Nanobody design against an HTH cro/C1-type domain-containing protein

The target was an HTH cro/C1-type domain-containing protein from Rhodobacterales.

Target sequence: MKNAETSTNDKYPYAEIGRRLRVLRETTGMNKADYAAICGYNYTRYINWESGHRRMMPDDAIILCEKFGVTLDFIYRGIEAQLPHSLLIAMSSKPRDKATKMSNETPE

Starting nanobody, numbered sequentially rather than by an antibody scheme: QVQLQESGGGLVQAGGSLRLSCAASGSDLGDHPMGWYRQAPGKQREFVAISLPVADAYAGSVKGRFTISRDNAKNTVYLQMNSLEPEDTAVYYCNVAYRGKVYWGQGTQVTVSA

All structures and binding outcomes here were predicted from computer models, not measured.

1. For the D31G and V102K variant, predicted affinity improved. In CDR1, Gly31 only grazed the target's Ser86, as Asp31 had. In CDR3, Lys102 kept valine's packing against the target's Gly29 and added a hydrogen bond to its backbone, while the binder's His32 and Tyr98 lost some packing. The new bond may have helped, but neither edit was tested alone. Both entered the running best.

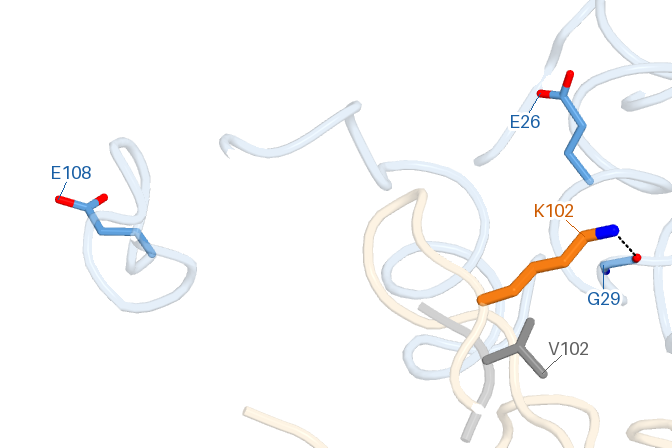
V102K beside target Glu26, Gly29 and Glu108, with the old side chain gray, the new one orange and target residues blue. The close-ups each come from a single predicted structure, whose polar contacts are dashed; a bond that most other predictions lack is treated as absent in the text.

2. When it came to I50P and R99Y, predicted binding got far worse, and the pair was dropped. Ile50 in CDR2 had rested against the target's Thr28 and Met30, whereas Arg99 in CDR3 had only brushed its Ser93. The variant could not be placed reliably on the target. Proline may have distorted the strand leading into CDR2, though the tyrosine could not be ruled out.

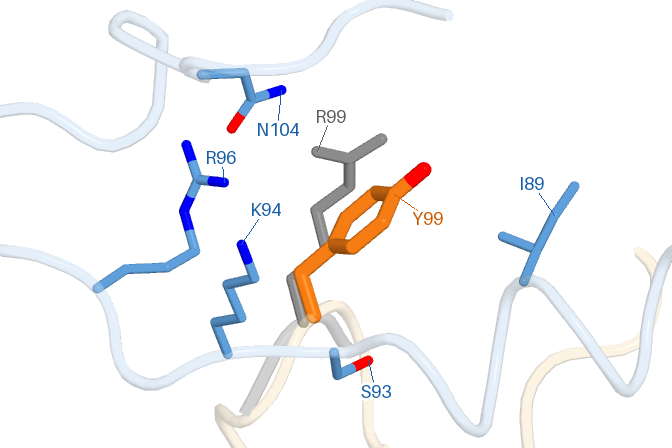
R99Y, laid onto the earlier design's pose, near target Ile89, Ser93 and Lys94.

3. K102Q made little difference to modelled complex formation. Glutamine still lay against the target's Gly29 but bonded to the backbone of Glu26 instead. The binder shifted, gaining CDR1 contacts with the target's Ser86 and Ile89 and losing the one between its own Pro33 and target Thr28. These changes may have canceled out. Lys102 stayed.

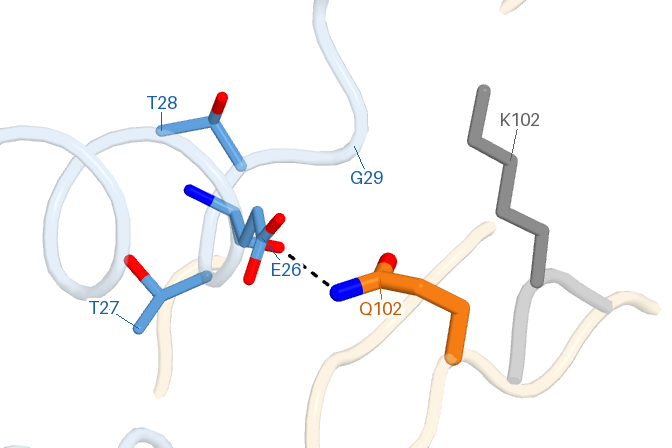
K102Q next to target Glu26, Thr27, Thr28 and Gly29.

4. K101D was predicted to be a neutral change. The binder's Lys101 in CDR3 had no lasting contact with the target, and aspartate barely reached the target's Asn104. Reversing a charge at the edge of the interface apparently mattered little, and the edit was not kept.

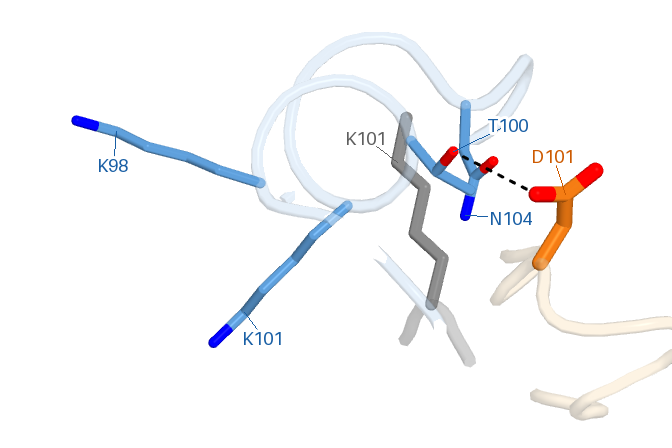
Binder edit K101D near the target's Lys98, Thr100, Lys101 and Asn104.

5. With V54L, predicted affinity went up. Val54 in CDR2 had packed against Glu66, Lys67 and Phe68 at the end of a target helix, with a backbone-to-backbone hydrogen bond to Lys67. Leucine preserved all of this and also reached Gly69 in the following loop. The longer nonpolar side chain probably covered the helix end more fully. Leu54 joined the running best.

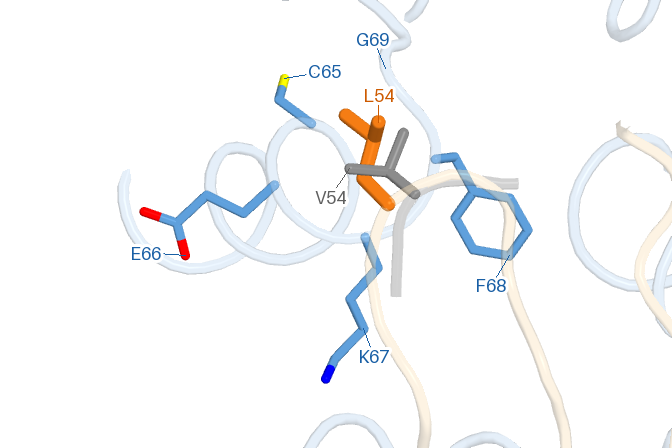
V54L against the target stretch from Cys65 to Gly69.

6. The bottom line on H32S and L54G was much poorer predicted binding. Ser32 in CDR1 lost histidine's contact with the target's Ala90 and only skimmed Ser86. Gly54 gave up both the packing on target Glu66 to Gly69 and the bond to Lys67. The binder moved, and its Tyr37 found the backbone of target Gly29 and Met30, but Lys102 lost its bond there. Shrinking both side chains probably removed too much contact surface. Neither edit was kept.

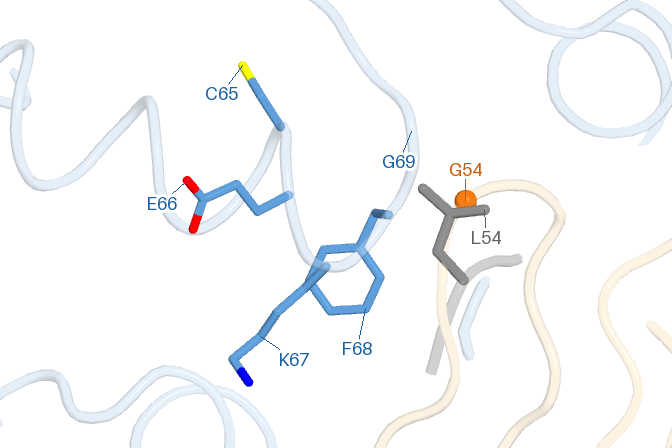
L54G opposite target Glu66, Lys67, Phe68 and Gly69.

7. For the P53T variant, computed affinity declined. Threonine packed against the target's Phe68 just as proline had, and the binder's Arg99 even gained contact with target Ser93, so the contacts did not explain the decline. Proline's rigid ring may have helped hold CDR2 in shape. Pro53 was retained.

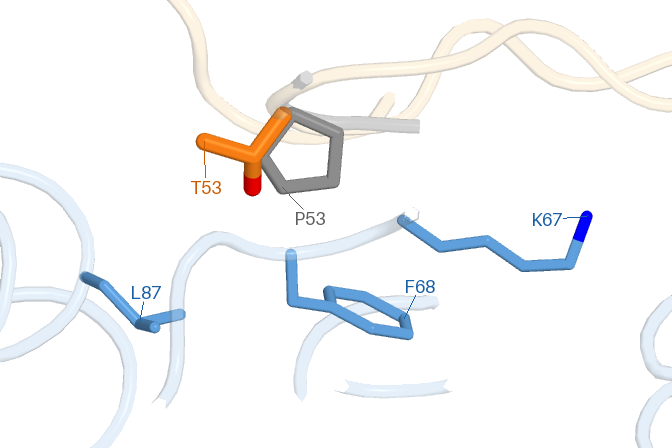
P53T with target Lys67, Phe68 and Leu87.

8. As for H32F and A97V, modelled binding got better. His32 had packed only on the target's Ala90, whereas Phe32 lay along the helix across Ser86, Ile89 and Ala90. Val97 in CDR3 kept alanine's contact with target Thr27. The binder's Gly31 also gained a backbone hydrogen bond to Ser86, and Pro33 and Pro53 both reached target Leu87. Larger nonpolar side chains plausibly seated the loops more snugly, though the share of each edit was unknown. Both were carried into the running best.

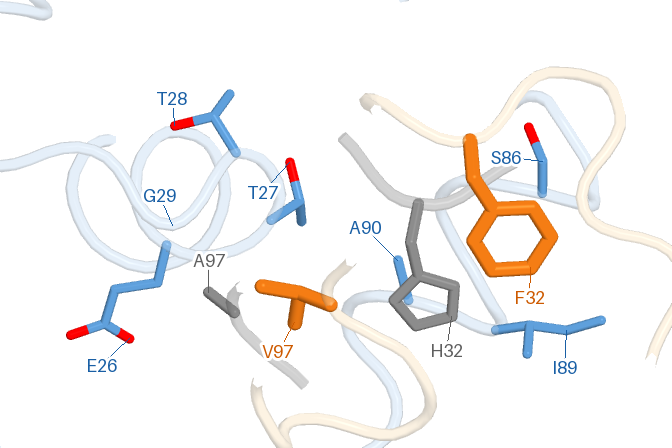
H32F and A97V with target Glu26 to Gly29, Ser86, Ile89 and Ala90.

9. The consequence of V97A and K102I for complex formation was a predicted loss. Ala97 still met the target's Thr27, but the binder's Pro53 parted from target Leu87. Lys102, which in the running best now also formed a salt bridge with target Glu108, gave way to an isoleucine that could form neither that bridge nor the bond to Gly29 and hardly touched the target. Either edit could have been responsible, and both were set aside.

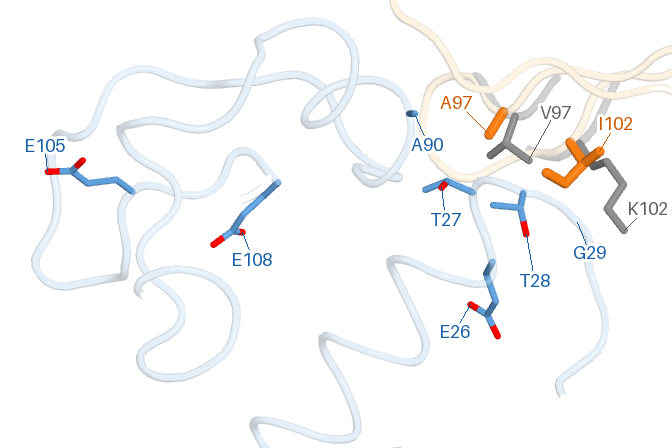
V97A and K102I near target Glu26, Thr27, Gly29 and Glu108.

10. V97H was predicted to make a weaker binder. Histidine stayed against the target's Thr27 and added a hydrogen bond to the backbone of Glu26. However, the binder's Pro33 and Pro53 lost target Leu87, and Arg99 lost a backbone bond that it had been making to Ile89. The bulkier ring may have disturbed the fit against that helix, costing more than the new bond returned. Val97 remained.

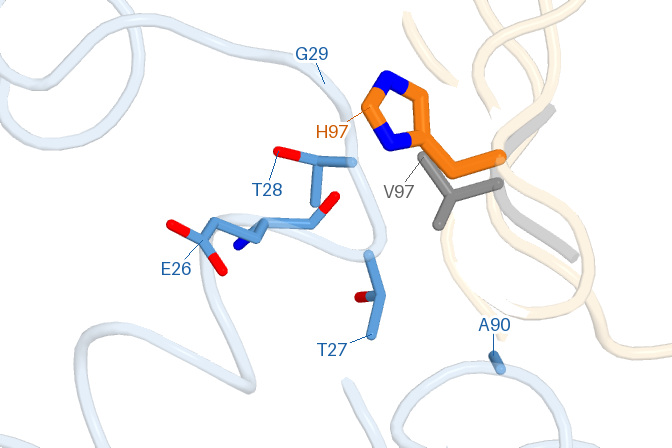
V97H among target Glu26, Thr27, Thr28 and Ala90.

11. With K102E, computed affinity was essentially flat. Glutamate lost lysine's hydrogen bond to the target's Gly29 and its salt bridge with Glu108, leaving only a faint touch on Gly29. Together with the glutamine result, this suggested that lysine's interactions were worth little overall, perhaps because water competes for exposed polar groups. The running best kept Lys102.

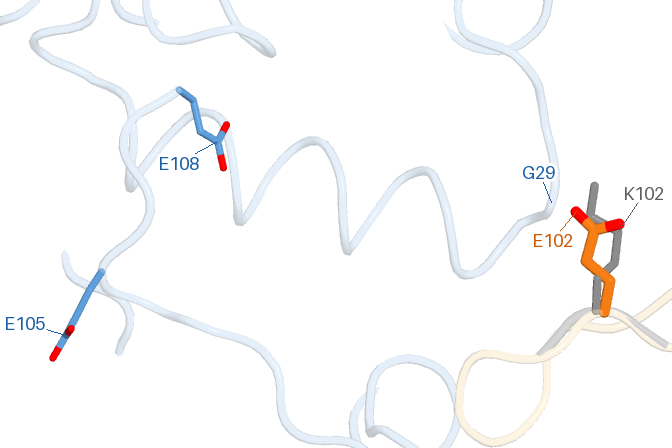
K102E near target Gly29, Glu105 and Glu108.

12. The verdict on A55S was that predicted binding was about unchanged. Serine in CDR2 rested against the target's Lys67 as alanine had, and its hydroxyl found no new partner. Either small side chain seemed to fit, and Ala55 stayed.

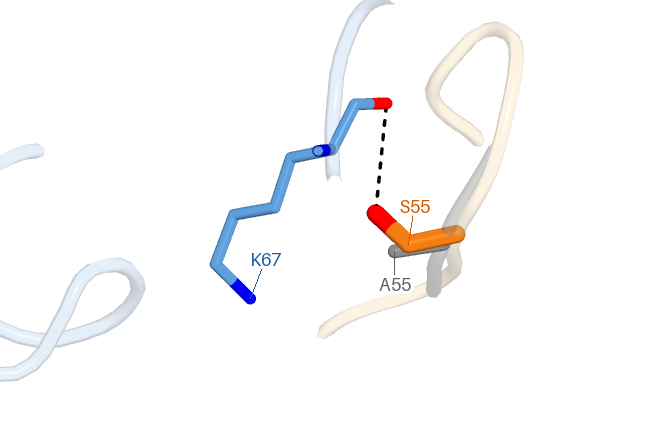
A55S beside target Lys67.

13. For the N95D variant, modelled affinity held steady. Asn95, at the base of CDR3, had only grazed the target's Thr28 and Gly29, and the similarly shaped aspartate grazed Thr28 alone. With so little contact, the added charge apparently had little to act on. The edit was not adopted.

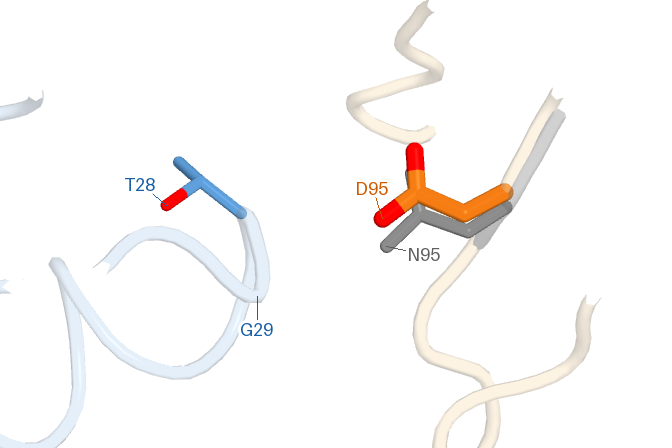
N95D near target Thr28 and Gly29.

14. When it came to G31R and A55V, predicted binding got worse. Arg31 lost glycine's backbone bond to the target's Ser86, while Val55 kept the contact with Lys67. The binder's Pro33 and Pro53 came away from target Leu87, and Arg99 lost its bond to Ile89. These losses clustered on the helix facing position 31, which hinted at the arginine without separating it from the valine. Both edits were discarded.

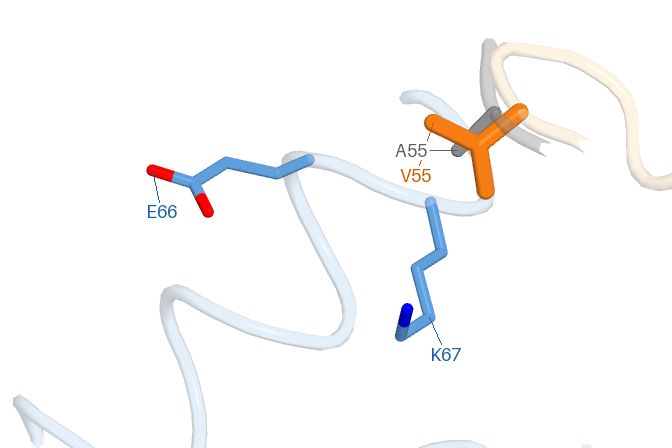
A55V beside target Glu66 and Lys67.

15. The effect of L52Q on modelled complex formation was a large loss. Leu52 in CDR2 had packed against the target's Lys67 and Phe68, and with glutamine no dependable binding position emerged. A polar amide was probably a poor substitute against an aromatic ring and the hydrocarbon stem of a lysine. Leu52 was retained.

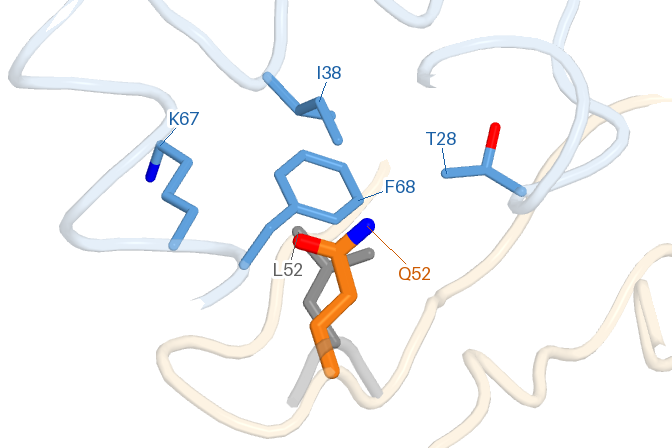
L52Q, laid onto the earlier design's pose, with target Thr28, Ile38, Lys67 and Phe68.

16. P33R was predicted to make a much weaker binder. Pro33 in CDR1 had touched Thr27 and Thr28 on one target helix and Leu87 on another. Arginine kept the threonines but lost Leu87, as did the binder's Pro53, and both Gly31 and Phe32 lost hold of target Ser86. A long, charged side chain probably did not fit where the compact ring had bridged the helices. Pro33 stayed.

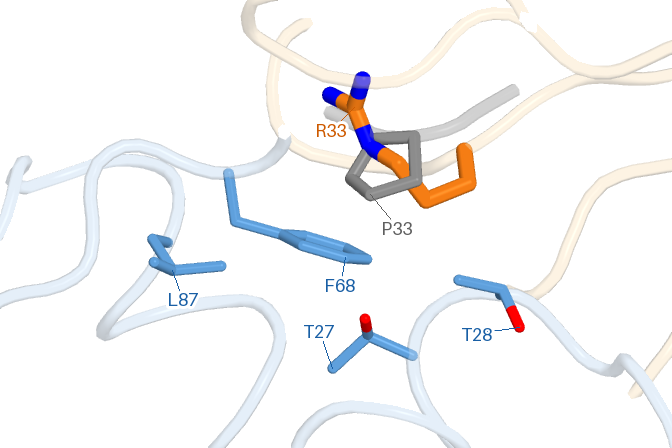
P33R among target Thr27, Thr28, Phe68 and Leu87.

17. With I50V, predicted affinity stayed about level. The shorter valine kept the contact with the target's Met30 but no longer reached Thr28. That contact therefore seemed dispensable with a branched nonpolar residue still in place. The running best kept Ile50.

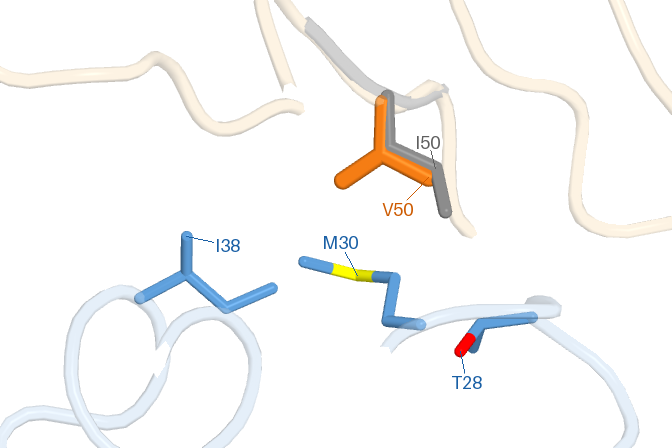
I50V with target Thr28, Met30 and Ile38.

18. The bottom line on V97G was poorer predicted binding. Glycine traded valine's packing on the target's Thr27 for a backbone hydrogen bond to the same residue. The binder's Gly31 lost its bond to target Ser86, and Pro33 and Pro53 again lost Leu87. Since both glycine and the larger histidine fell short, a medium nonpolar side chain appeared to seat the binder best. Val97 was kept.

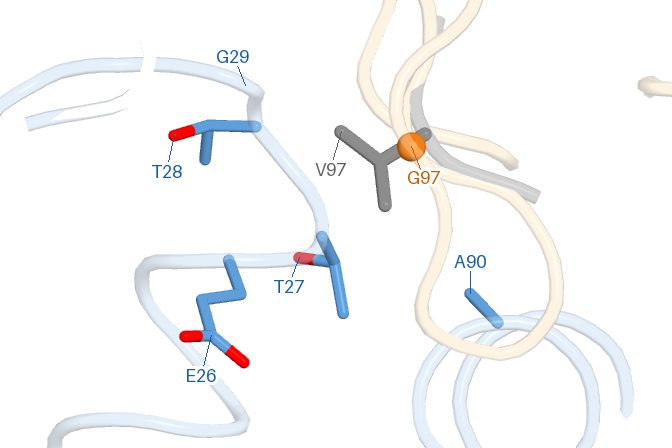
V97G among target Glu26, Thr27, Thr28 and Ala90.

19. For the L54G and Y98L variant, computed affinity declined. Gly54 held the backbone bond to the target's Lys67 but lost the packing on Glu66 to Gly69. In CDR3, Tyr98 had rested on target Ile89, whereas leucine only brushed Ile89 and Ala90. The binder's Trp104 gained contact with target Glu108, but Pro33 and Pro53 lost Leu87. Reduced packing at either edited site could have explained the result, and neither edit was carried forward.

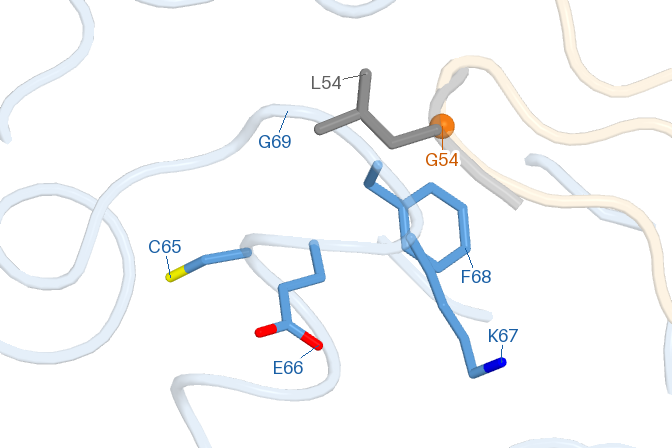
L54G facing the target stretch from Cys65 to Gly69.

The best design overall came from round 8 and carried D31G, H32F, V54L, A97V and V102K. It was predicted to bind far better than the starting nanobody, with a confidently modelled interface.

Final sequence: QVQLQESGGGLVQAGGSLRLSCAASGSDLGGFPMGWYRQAPGKQREFVAISLPLADAYAGSVKGRFTISRDNAKNTVYLQMNSLEPEDTAVYYCNVVYRGKKYWGQGTQVTVSA

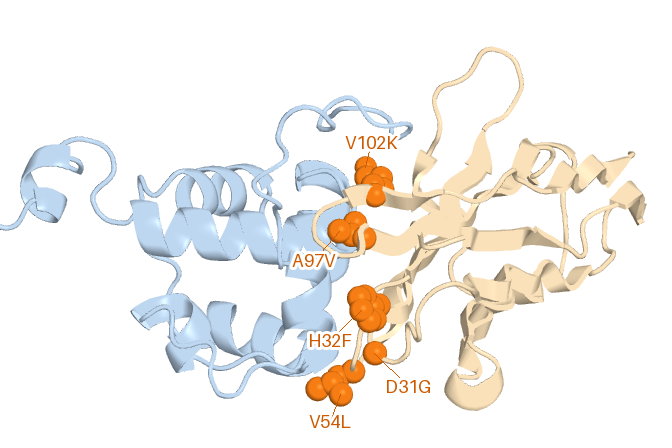
The whole final complex, with the target pale blue, the binder pale orange and side chains that differ from the start shown as orange spheres.

For this target, the predictions favored close nonpolar packing around the helix ends. In CDR2, they favored Leu52 and Pro53 against the target's Phe68, and Leu54 covering Glu66 to Gly69 while bonding to the Lys67 backbone. In CDR1, they favored a compact Pro33 between the target's Thr27, Thr28 and Leu87. The best design also placed Gly31 and an aromatic Phe32 on the target helix from Ser86 to Ala90, although neither was tested alone. In CDR3, valine suited position 97 against target Thr27, while Tyr98 and the backbone of Arg99 and Gly100 held target Ile89 and Ala90. The binder's Phe47 and Ala57, never edited, covered the target patch around Ile38.

The models tolerated isoleucine or valine at binder position 50, alanine or serine at 55, and changes of charge at 95, 101 and 102. They disfavored glutamine at 52, arginine at 33, threonine at 53, and histidine or glycine at 97. Glycine at 54 and proline at 50 also looked risky, though they appeared only in paired edits. A new hydrogen bond did not by itself improve predicted binding, and losing contact with the target's Leu87 repeatedly accompanied a weaker prediction.